The target is a UPF0113 domain-containing protein from Candidatus Marsarchaeota group 2. Its sequence, possibly one domain of the full protein, is: MQGNQELRGILRPPNPDELRSFNSALEGCGATLPANYTLLVHELSYREVYVFSDTMVLRVAEQLSVKRNVYFAGIFAGSFRRGRFRLGLDLAEHLYRLGRLSSIVEVNYEEEQRFLYGRDLEGLTPRENLSTSGTVVVVNGAGDVLGLGRYDERSGRLVNLVDKGWYLRRGH

The site spans helices, strands and loops, mostly between target Glu48 and Phe76. The binder is a 77-residue helical minibinder that starts as: SEDDEIANLITQLLMVVRNSGSPEAKDRAMEISKEIIRGTDSSDALEMVLDVLSEMNEKSVRFVEVSQTLLFRMAQV

The two are predicted to dock like this:
Amino acid sequence: MQGNQELRGILRPPNPDELRSFNSALEGCGATLPANYTLLVHELSYREVYVFSDTMVLRVAEQLSVKRNVYFAGIFAGSFRRGRFRLGLDLAEHLYRLGRLSSIVEVNYEEEQRFLYGRDLEGLTPRENLSTSGTVVVVNGAGDVLGLGRYDERSGRLVNLVDKGWYLRRGH
Amino acid sequence: SEDDEIANLITQLLMVVRNSGSPEAKDRAMEISKEIIRGTDSSDALEMVLDVLSEMNEKSVRFVEVSQTLLFRMAQV
Repeated sequence: MQGNQELRGILRPPNPDELRSFNSALEGCGATLPANYTLLVHELSYREVYVFSDTMVLRVAEQLSVKRNVYFAGIFAGSFRRGRFRLGLDLAEHLYRLGRLSSIVEVNYEEEQRFLYGRDLEGLTPRENLSTSGTVVVVNGAGDVLGLGRYDERSGRLVNLVDKGWYLRRGH
Repeated sequence: SEDDEIANLITQLLMVVRNSGSPEAKDRAMEISKEIIRGTDSSDALEMVLDVLSEMNEKSVRFVEVSQTLLFRMAQV
């Protein structure tokens, strides 16, 4: 098998339906993408979305992409599953740190431990910014991002979608 | 010498990626890559790091930062 070029993904702009699905997912968690960011879809066995915020990096990546897959230098935004875009943790955390994502659940120490061990959380009380169910960034009291969840305000349940348990347990 | 150090790091990088795709090996590969990127002006060495990072395809903030640093350095050499 030859190296990086054996399986060639297509790196392309999103089509209108993909862009609408992306924007819908961001709206669902109160997130906005900076206007200068460029979205690229990497399509191989499934579709992944990457965002590039630096035009020099994007230009270099495009020049190199003739020979190499360089989408990995973009921020991973998420992937399409059954035709719908699902926001990933990396873009969610990035937007949160820019102050561009508002759907947040802050958890206490016991909830943090349970979440980082891959568990769903129960009995969370509704909060003003979370009166609607949806994707949330899960943080602790120090503002550390722990992962992504899906919050259901009616049940008070937070489904663990992605957690940083492995990374944080390695001591960083 | 510095050239010997970079060659040694490149050898270590290639062995790490060929012998394991584990999360621990990927973390080691990223650290070695950062050292090579910092320590060389060789376009050949930087392209070897690019090949490694391309195959890793890690989806983390740390990995993206390393990859962007690499591309920025490659634009300069």

All structures and binding outcomes here are computed predictions, not measurements. Each round makes its swaps in the parent, the best binder so far.

Problem: Would the Gly21Gln and Asp51Gln variant bind the target better or worse than the parent?

Solution: Better, in the prediction, and it becomes the parent. Binder loop position 21 has no steady contact before or after. Position 51, in helix 3, gives up its salt bridge to target Arg68, and binder Phe63 leaves target Phe72. These losses do not explain the improvement.

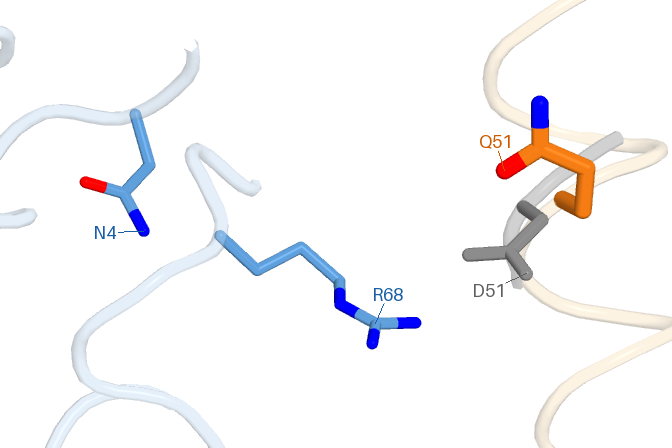
Asp51Gln is shown with the old side chain gray, the new one orange, and target Asn4 and Arg68 blue. Only one of the repeated predictions is pictured each time, with dashes for its possible hydrogen bonds; the discussion ignores those that don't recur across predictions.

Problem: Will the target be bound less tightly after Leu50Gln?

Solution: Yes, far less tightly by prediction, so the parent stays. Binder Leu50, in helix 3, rests against target Arg68 and Phe72, while the variant cannot be placed reliably. A polar amide probably substitutes poorly for leucine against an aromatic ring and arginine's hydrocarbon stem.

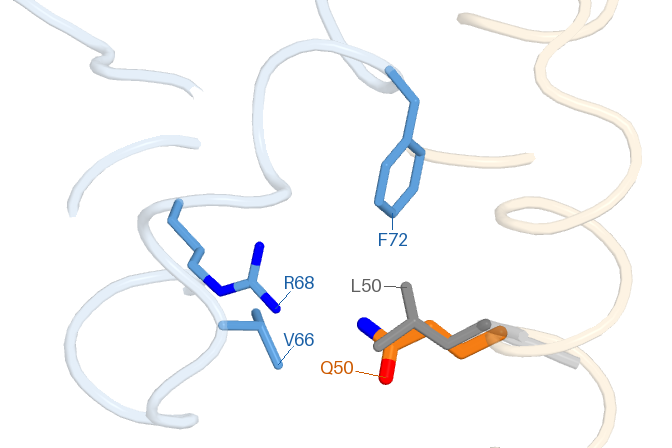
Leu50Gln is shown with target Val66, Arg68 and Phe72.

Problem: What is the net effect on binding when the parent takes Pro23Lys and Lys26Met?

Solution: Essentially none is predicted, and neither swap is kept. Both helix 2 positions lack steady contacts in the parent. Lys23 makes none either, while Met26 reaches target Tyr167, so an added contact need not mean a better design.

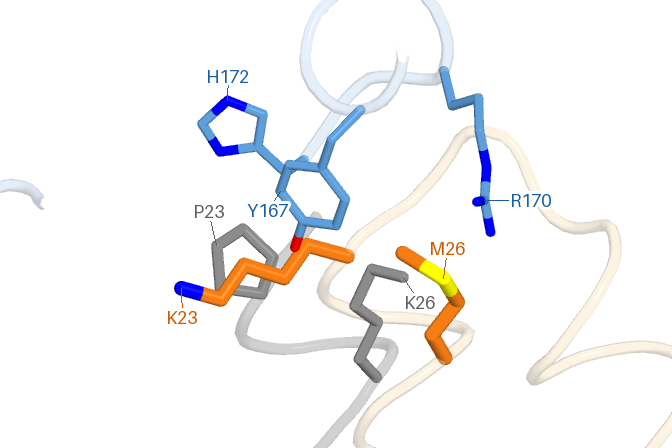
Pro23Lys and Lys26Met are shown with target Tyr167, Arg170 and His172.

Problem: Should you worry about binding after Lys59Val?

Solution: Yes, binding is predicted to worsen greatly, and the swap is dropped. From a binder loop, Lys59 forms a salt bridge with target Glu48 and lies against target Phe76. The variant has no dependable docking, plausibly because valine lacks both the charge and the reach.

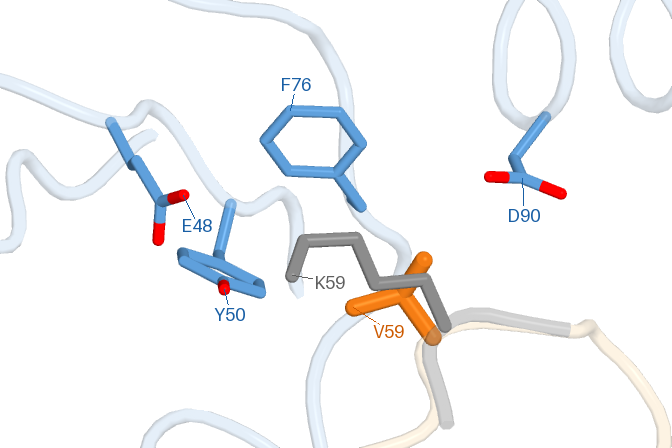
Lys59Val is overlaid on the parent's pose with target Glu48, Tyr50, Phe76 and Asp90.

Problem: Would the Leu50Ile variant bind better or worse than the parent?

Solution: Far worse, as modelled, so Leu50 remains. Its packing against target Arg68 and Phe72 gives way to an uncertain complex. Isoleucine is hydrophobic too but branches nearer the backbone, so this result and the glutamine one suggest that leucine's shape matters.

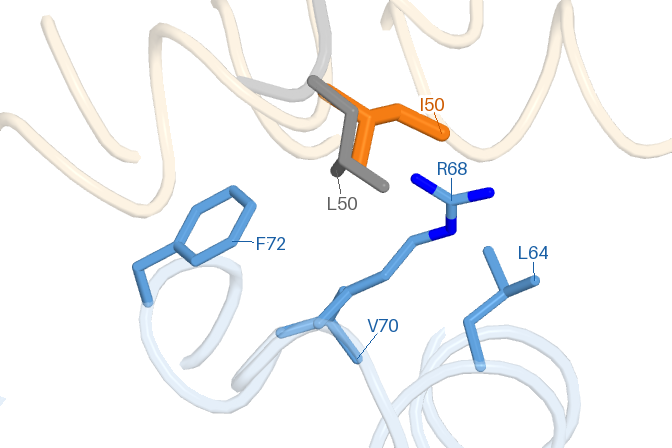
Leu50Ile is shown with target Leu64, Arg68, Val70 and Phe72.

Problem: Will the target be bound less tightly after Ser67Ala and Leu71Pro?

Solution: Yes, predicted binding falls steeply, and the parent stands. In binder helix 4, Ser67 sits against target Phe72 and Ala73, and Leu71 grazes a hydrophobic patch including target Val60, Ala61 and Leu64. The variant has no trustworthy placement. Proline may disrupt the helix, although neither swap is tested alone.

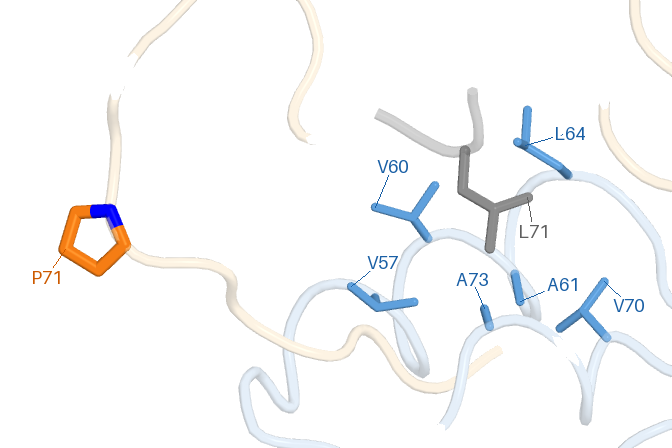
Leu71Pro is overlaid on the parent's pose with target Val57, Val60, Ala61 and Leu64.

Problem: What is the net effect on binding of Asn57Phe?

Solution: A predicted net loss, so Asn57 stays. This binder loop residue touches and hydrogen-bonds to target Tyr71. Phenylalanine spreads over target Tyr50, Tyr71 and Phe72 but loses the bond, and binder Ser54 leaves target Phe72. The broader packing apparently fails to compensate.

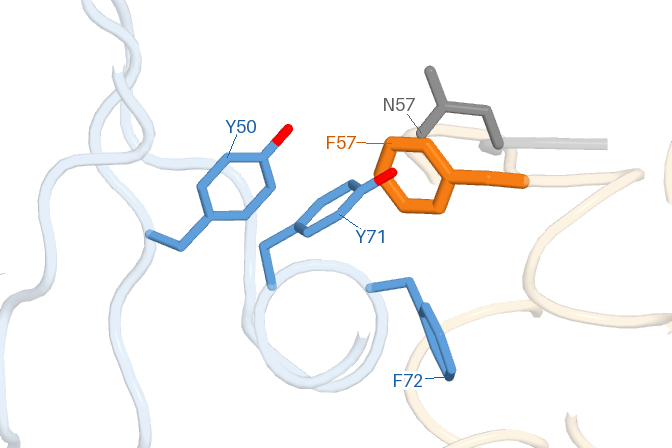
Asn57Phe is shown with target Tyr50, Tyr71 and Phe72.

Problem: Are Leu71Glu and Ala75Val together a cause for concern?

Solution: Yes, binding is expected to worsen sharply, and both are discarded. Binder Leu71 skims the hydrophobic patch and Ala75, a turn along helix 4, meets target Val60. The variant does not dock convincingly. Burying a charge could be costly, or valine could crowd the surface, and this round cannot separate the two.

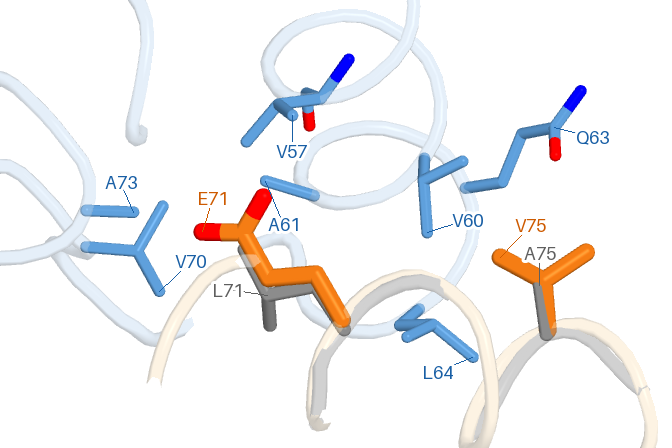
Leu71Glu and Ala75Val are overlaid on the parent's pose with target Val60, Ala61, Gln63 and Leu64.

Problem: Would the Leu71Lys and Phe72Ile variant bind better or worse than the parent?

Solution: Far worse, by prediction, leaving the parent unchanged. Binder Phe72, next to Leu71 in helix 4, lies on target Met56 and Val57, and no reliable complex emerges after the swaps. A charge facing the hydrophobic patch at binder position 71 is again a suspect, but isoleucine may contribute.

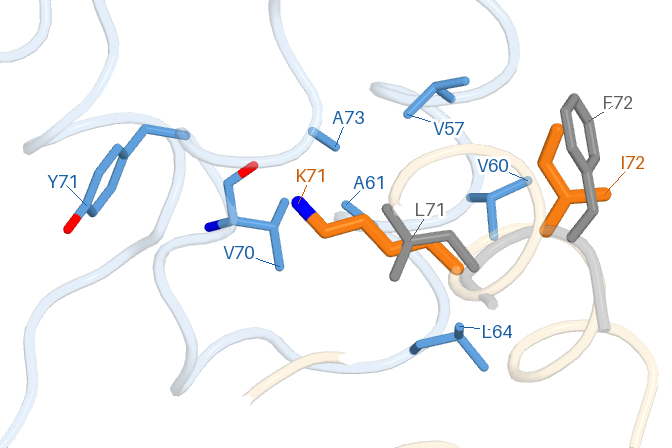
Leu71Lys and Phe72Ile are overlaid on the parent's pose with target Val57, Val60, Ala61 and Leu64.

Problem: Will the target be bound less tightly after Phe72Lys in the binder?

Solution: No, it is predicted to be bound far more tightly, and this variant becomes the parent. Lysine preserves phenylalanine's packing against target Met56 and Val57 and adds a salt bridge to target Asp54. Binder Gln51 also gains a hydrogen bond to target Arg68. Lysine seems suited to the edge of the patch, where its hydrocarbon stem covers nonpolar surface and its charged tip reaches an acid.

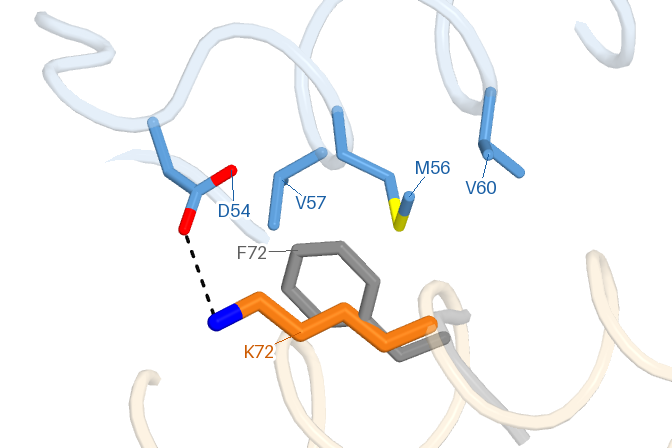
Phe72Lys is shown with target Asp54, Met56, Val57 and Val60.

Problem: What is the net effect on binding when the parent takes Leu71Trp?

Solution: A large computed loss, so Leu71 is retained. In this parent, leucine sits on target Val60 and Ala61. Tryptophan touches target Val57, Ala61, Val66, Asn69 and Val70. Meanwhile, binder Glu47 loses its salt bridge to target Arg68, and binder Leu50 leaves target Arg68 and Val70. The bulky ring probably disturbs the seating of helix 3.

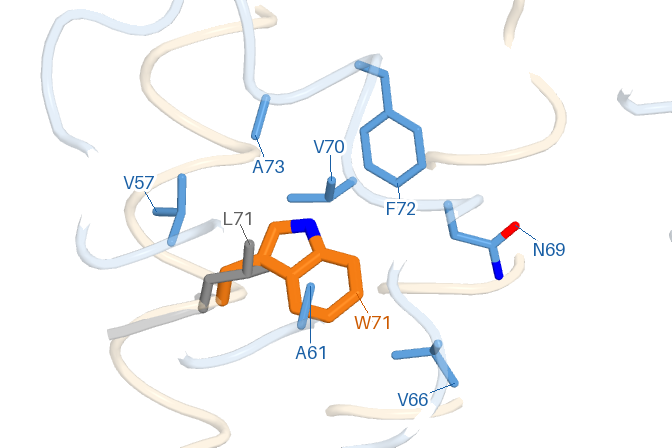
Leu71Trp is shown with target Val57, Ala61, Val66, Asn69 and Val70.

Problem: Should you worry about binding after Ser67Tyr and Gln68Met?

Solution: Yes, modelled binding is much worse, and neither swap is kept. Binder Ser67 fits against target Phe72 and Ala73, while its neighbor Gln68 touches target Val57 and Ala73 and hydrogen-bonds to the latter's backbone. The variant's placement is uncertain. Tyrosine may be too large and methionine cannot replace that bond, so either could be responsible.

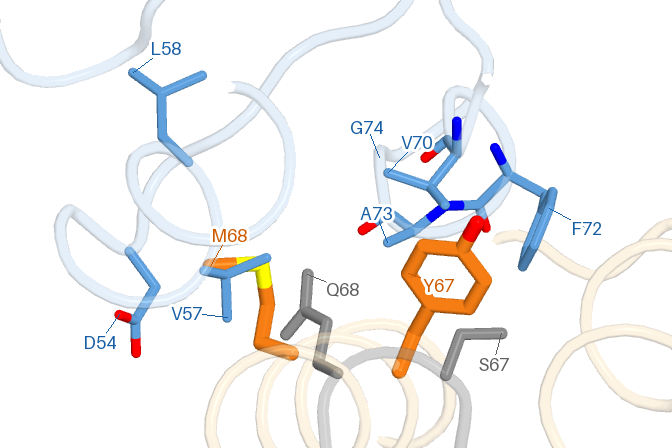
Ser67Tyr and Gln68Met are overlaid on the parent's pose with target Val57, Phe72, Ala73 and Gly74.

Problem: Would the Glu47Asp and Val61Met variant bind better or worse than the parent?

Solution: Better, as predicted, and both swaps carry forward. In binder helix 3, Asp47 maintains the salt bridge to target Arg68. In helix 4, Met61 reaches target Ile75, where valine had no steady contact. Binder Pro23 and Phe63 now meet target His172 and Phe72 respectively, while binder Asn57 lets go of target Tyr71. Methionine's length may help, but the credit belongs to the pair.

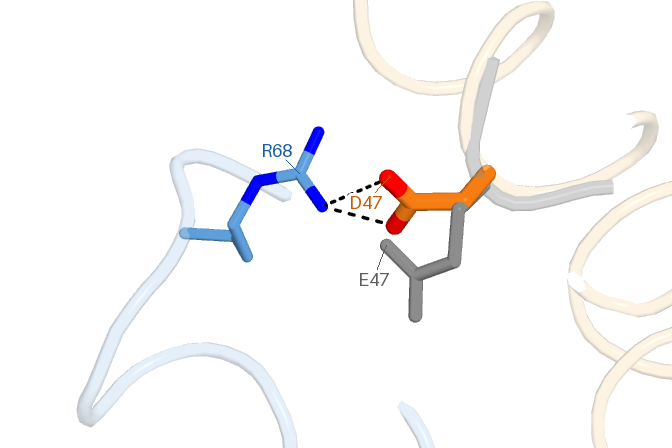
Glu47Asp is shown with target Arg68.

Problem: Will the target be bound less tightly after Val64Ile?

Solution: Yes, less tightly in the prediction, so Val64 stays. Both side chains contact target Gly74 and Ile75 from helix 4, but the new contacts of binder Pro23 and Phe63 disappear. The extra carbon may nudge the binder out of a close fit.

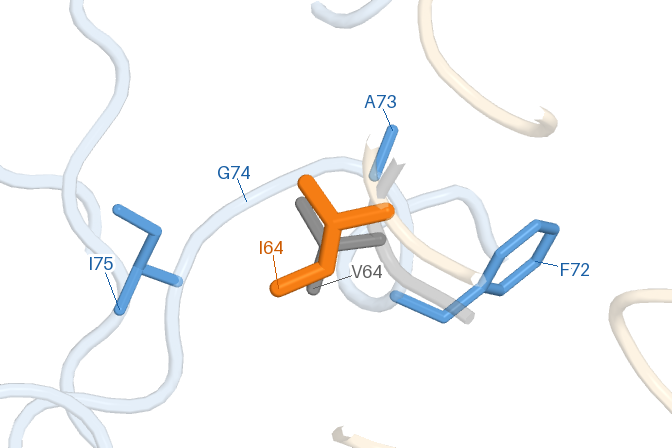
Val64Ile is shown with target Phe72, Ala73, Gly74 and Ile75.

Problem: What is the net effect on binding of Ser67Leu?

Solution: A large predicted loss, and the parent holds. Serine tucks against target Phe72 and Ala73, whereas the leucine variant cannot be positioned with confidence. Limited room would explain both leucine and tyrosine here. Alanine appears only alongside a proline swap, so the importance of serine's hydroxyl remains open.

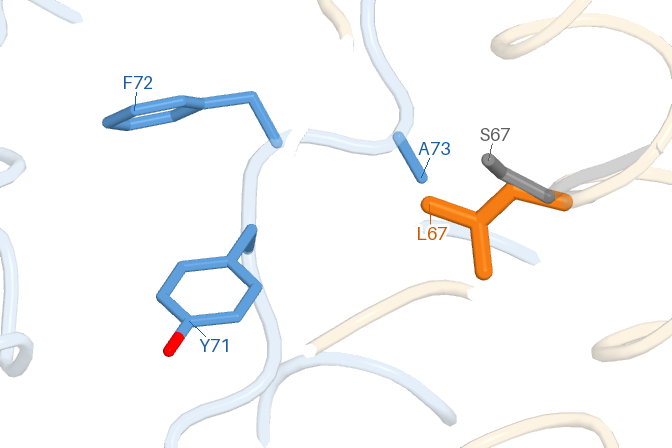
Ser67Leu is shown with target Tyr71, Phe72 and Ala73.

Problem: Is Pro23Glu a cause for concern?

Solution: No, it is expected to enhance binding, and it is kept. Proline in binder helix 2 touches target His172, while glutamate has no steady partner. Binder Asn57 regains its hydrogen bond and packing with target Tyr71, and binder Phe63 leaves target Phe72. The benefit may be indirect, since the contacts at position 23 do not explain it.

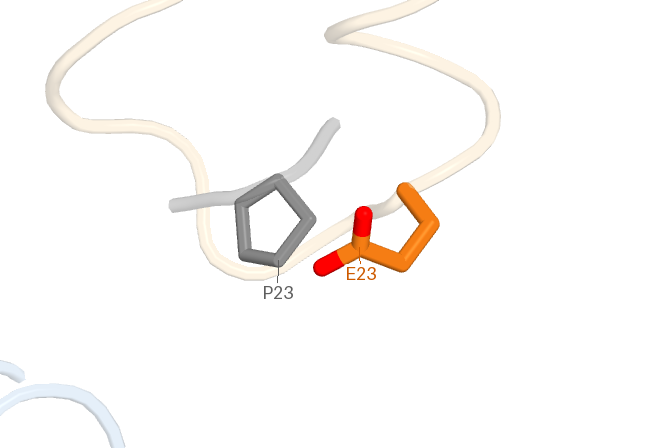
Pro23Glu is shown with the old binder overlaid on the new pose and no target residue near enough to draw.

The best design, predicted to bind far better than the start, carries Gly21Gln, Pro23Glu, Glu47Asp, Asp51Gln, Val61Met and Phe72Lys: SEDDEIANLITQLLMVVRNSQSEEAKDRAMEISKEIIRGTDSSDALDMVLQVLSEMNEKSMRFVEVSQTLLKRMAQV

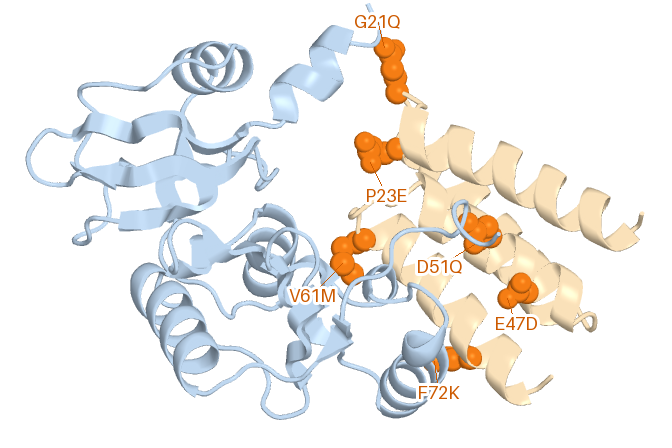
The whole final complex is shown with the target pale blue, the binder pale orange, and side chains that differ from the start as orange spheres.

The predictions favor an interface carried by binder helices 3 and 4 and the loop between them. In helix 3, they favor leucine at 50 against target Arg68, Val70 and Phe72, with an acid at 47 and glutamine at 51 also engaging that arginine in the best design. In the loop, they favor Asn57 for hydrogen bonding to target Tyr71, and Lys59 for pairing with target Glu48.

In helix 4, the preference is for compact Val64 and Ser67 against the target stretch from Phe72 to Ile75, flanked in the best design by a long, hydrophobic Met61 and a hydrogen-bonding Gln68. Leucine at binder position 71 suits the hydrophobic patch, and lysine at 72 combines packing with a salt bridge to target Asp54.

The predictions argue against polarity or altered branching at binder position 50, phenylalanine at 57, a short uncharged residue at 59, and added bulk at 64, 67 or 71. Proline or a charge at 71 also looks unfavorable, though that evidence comes only from paired swaps.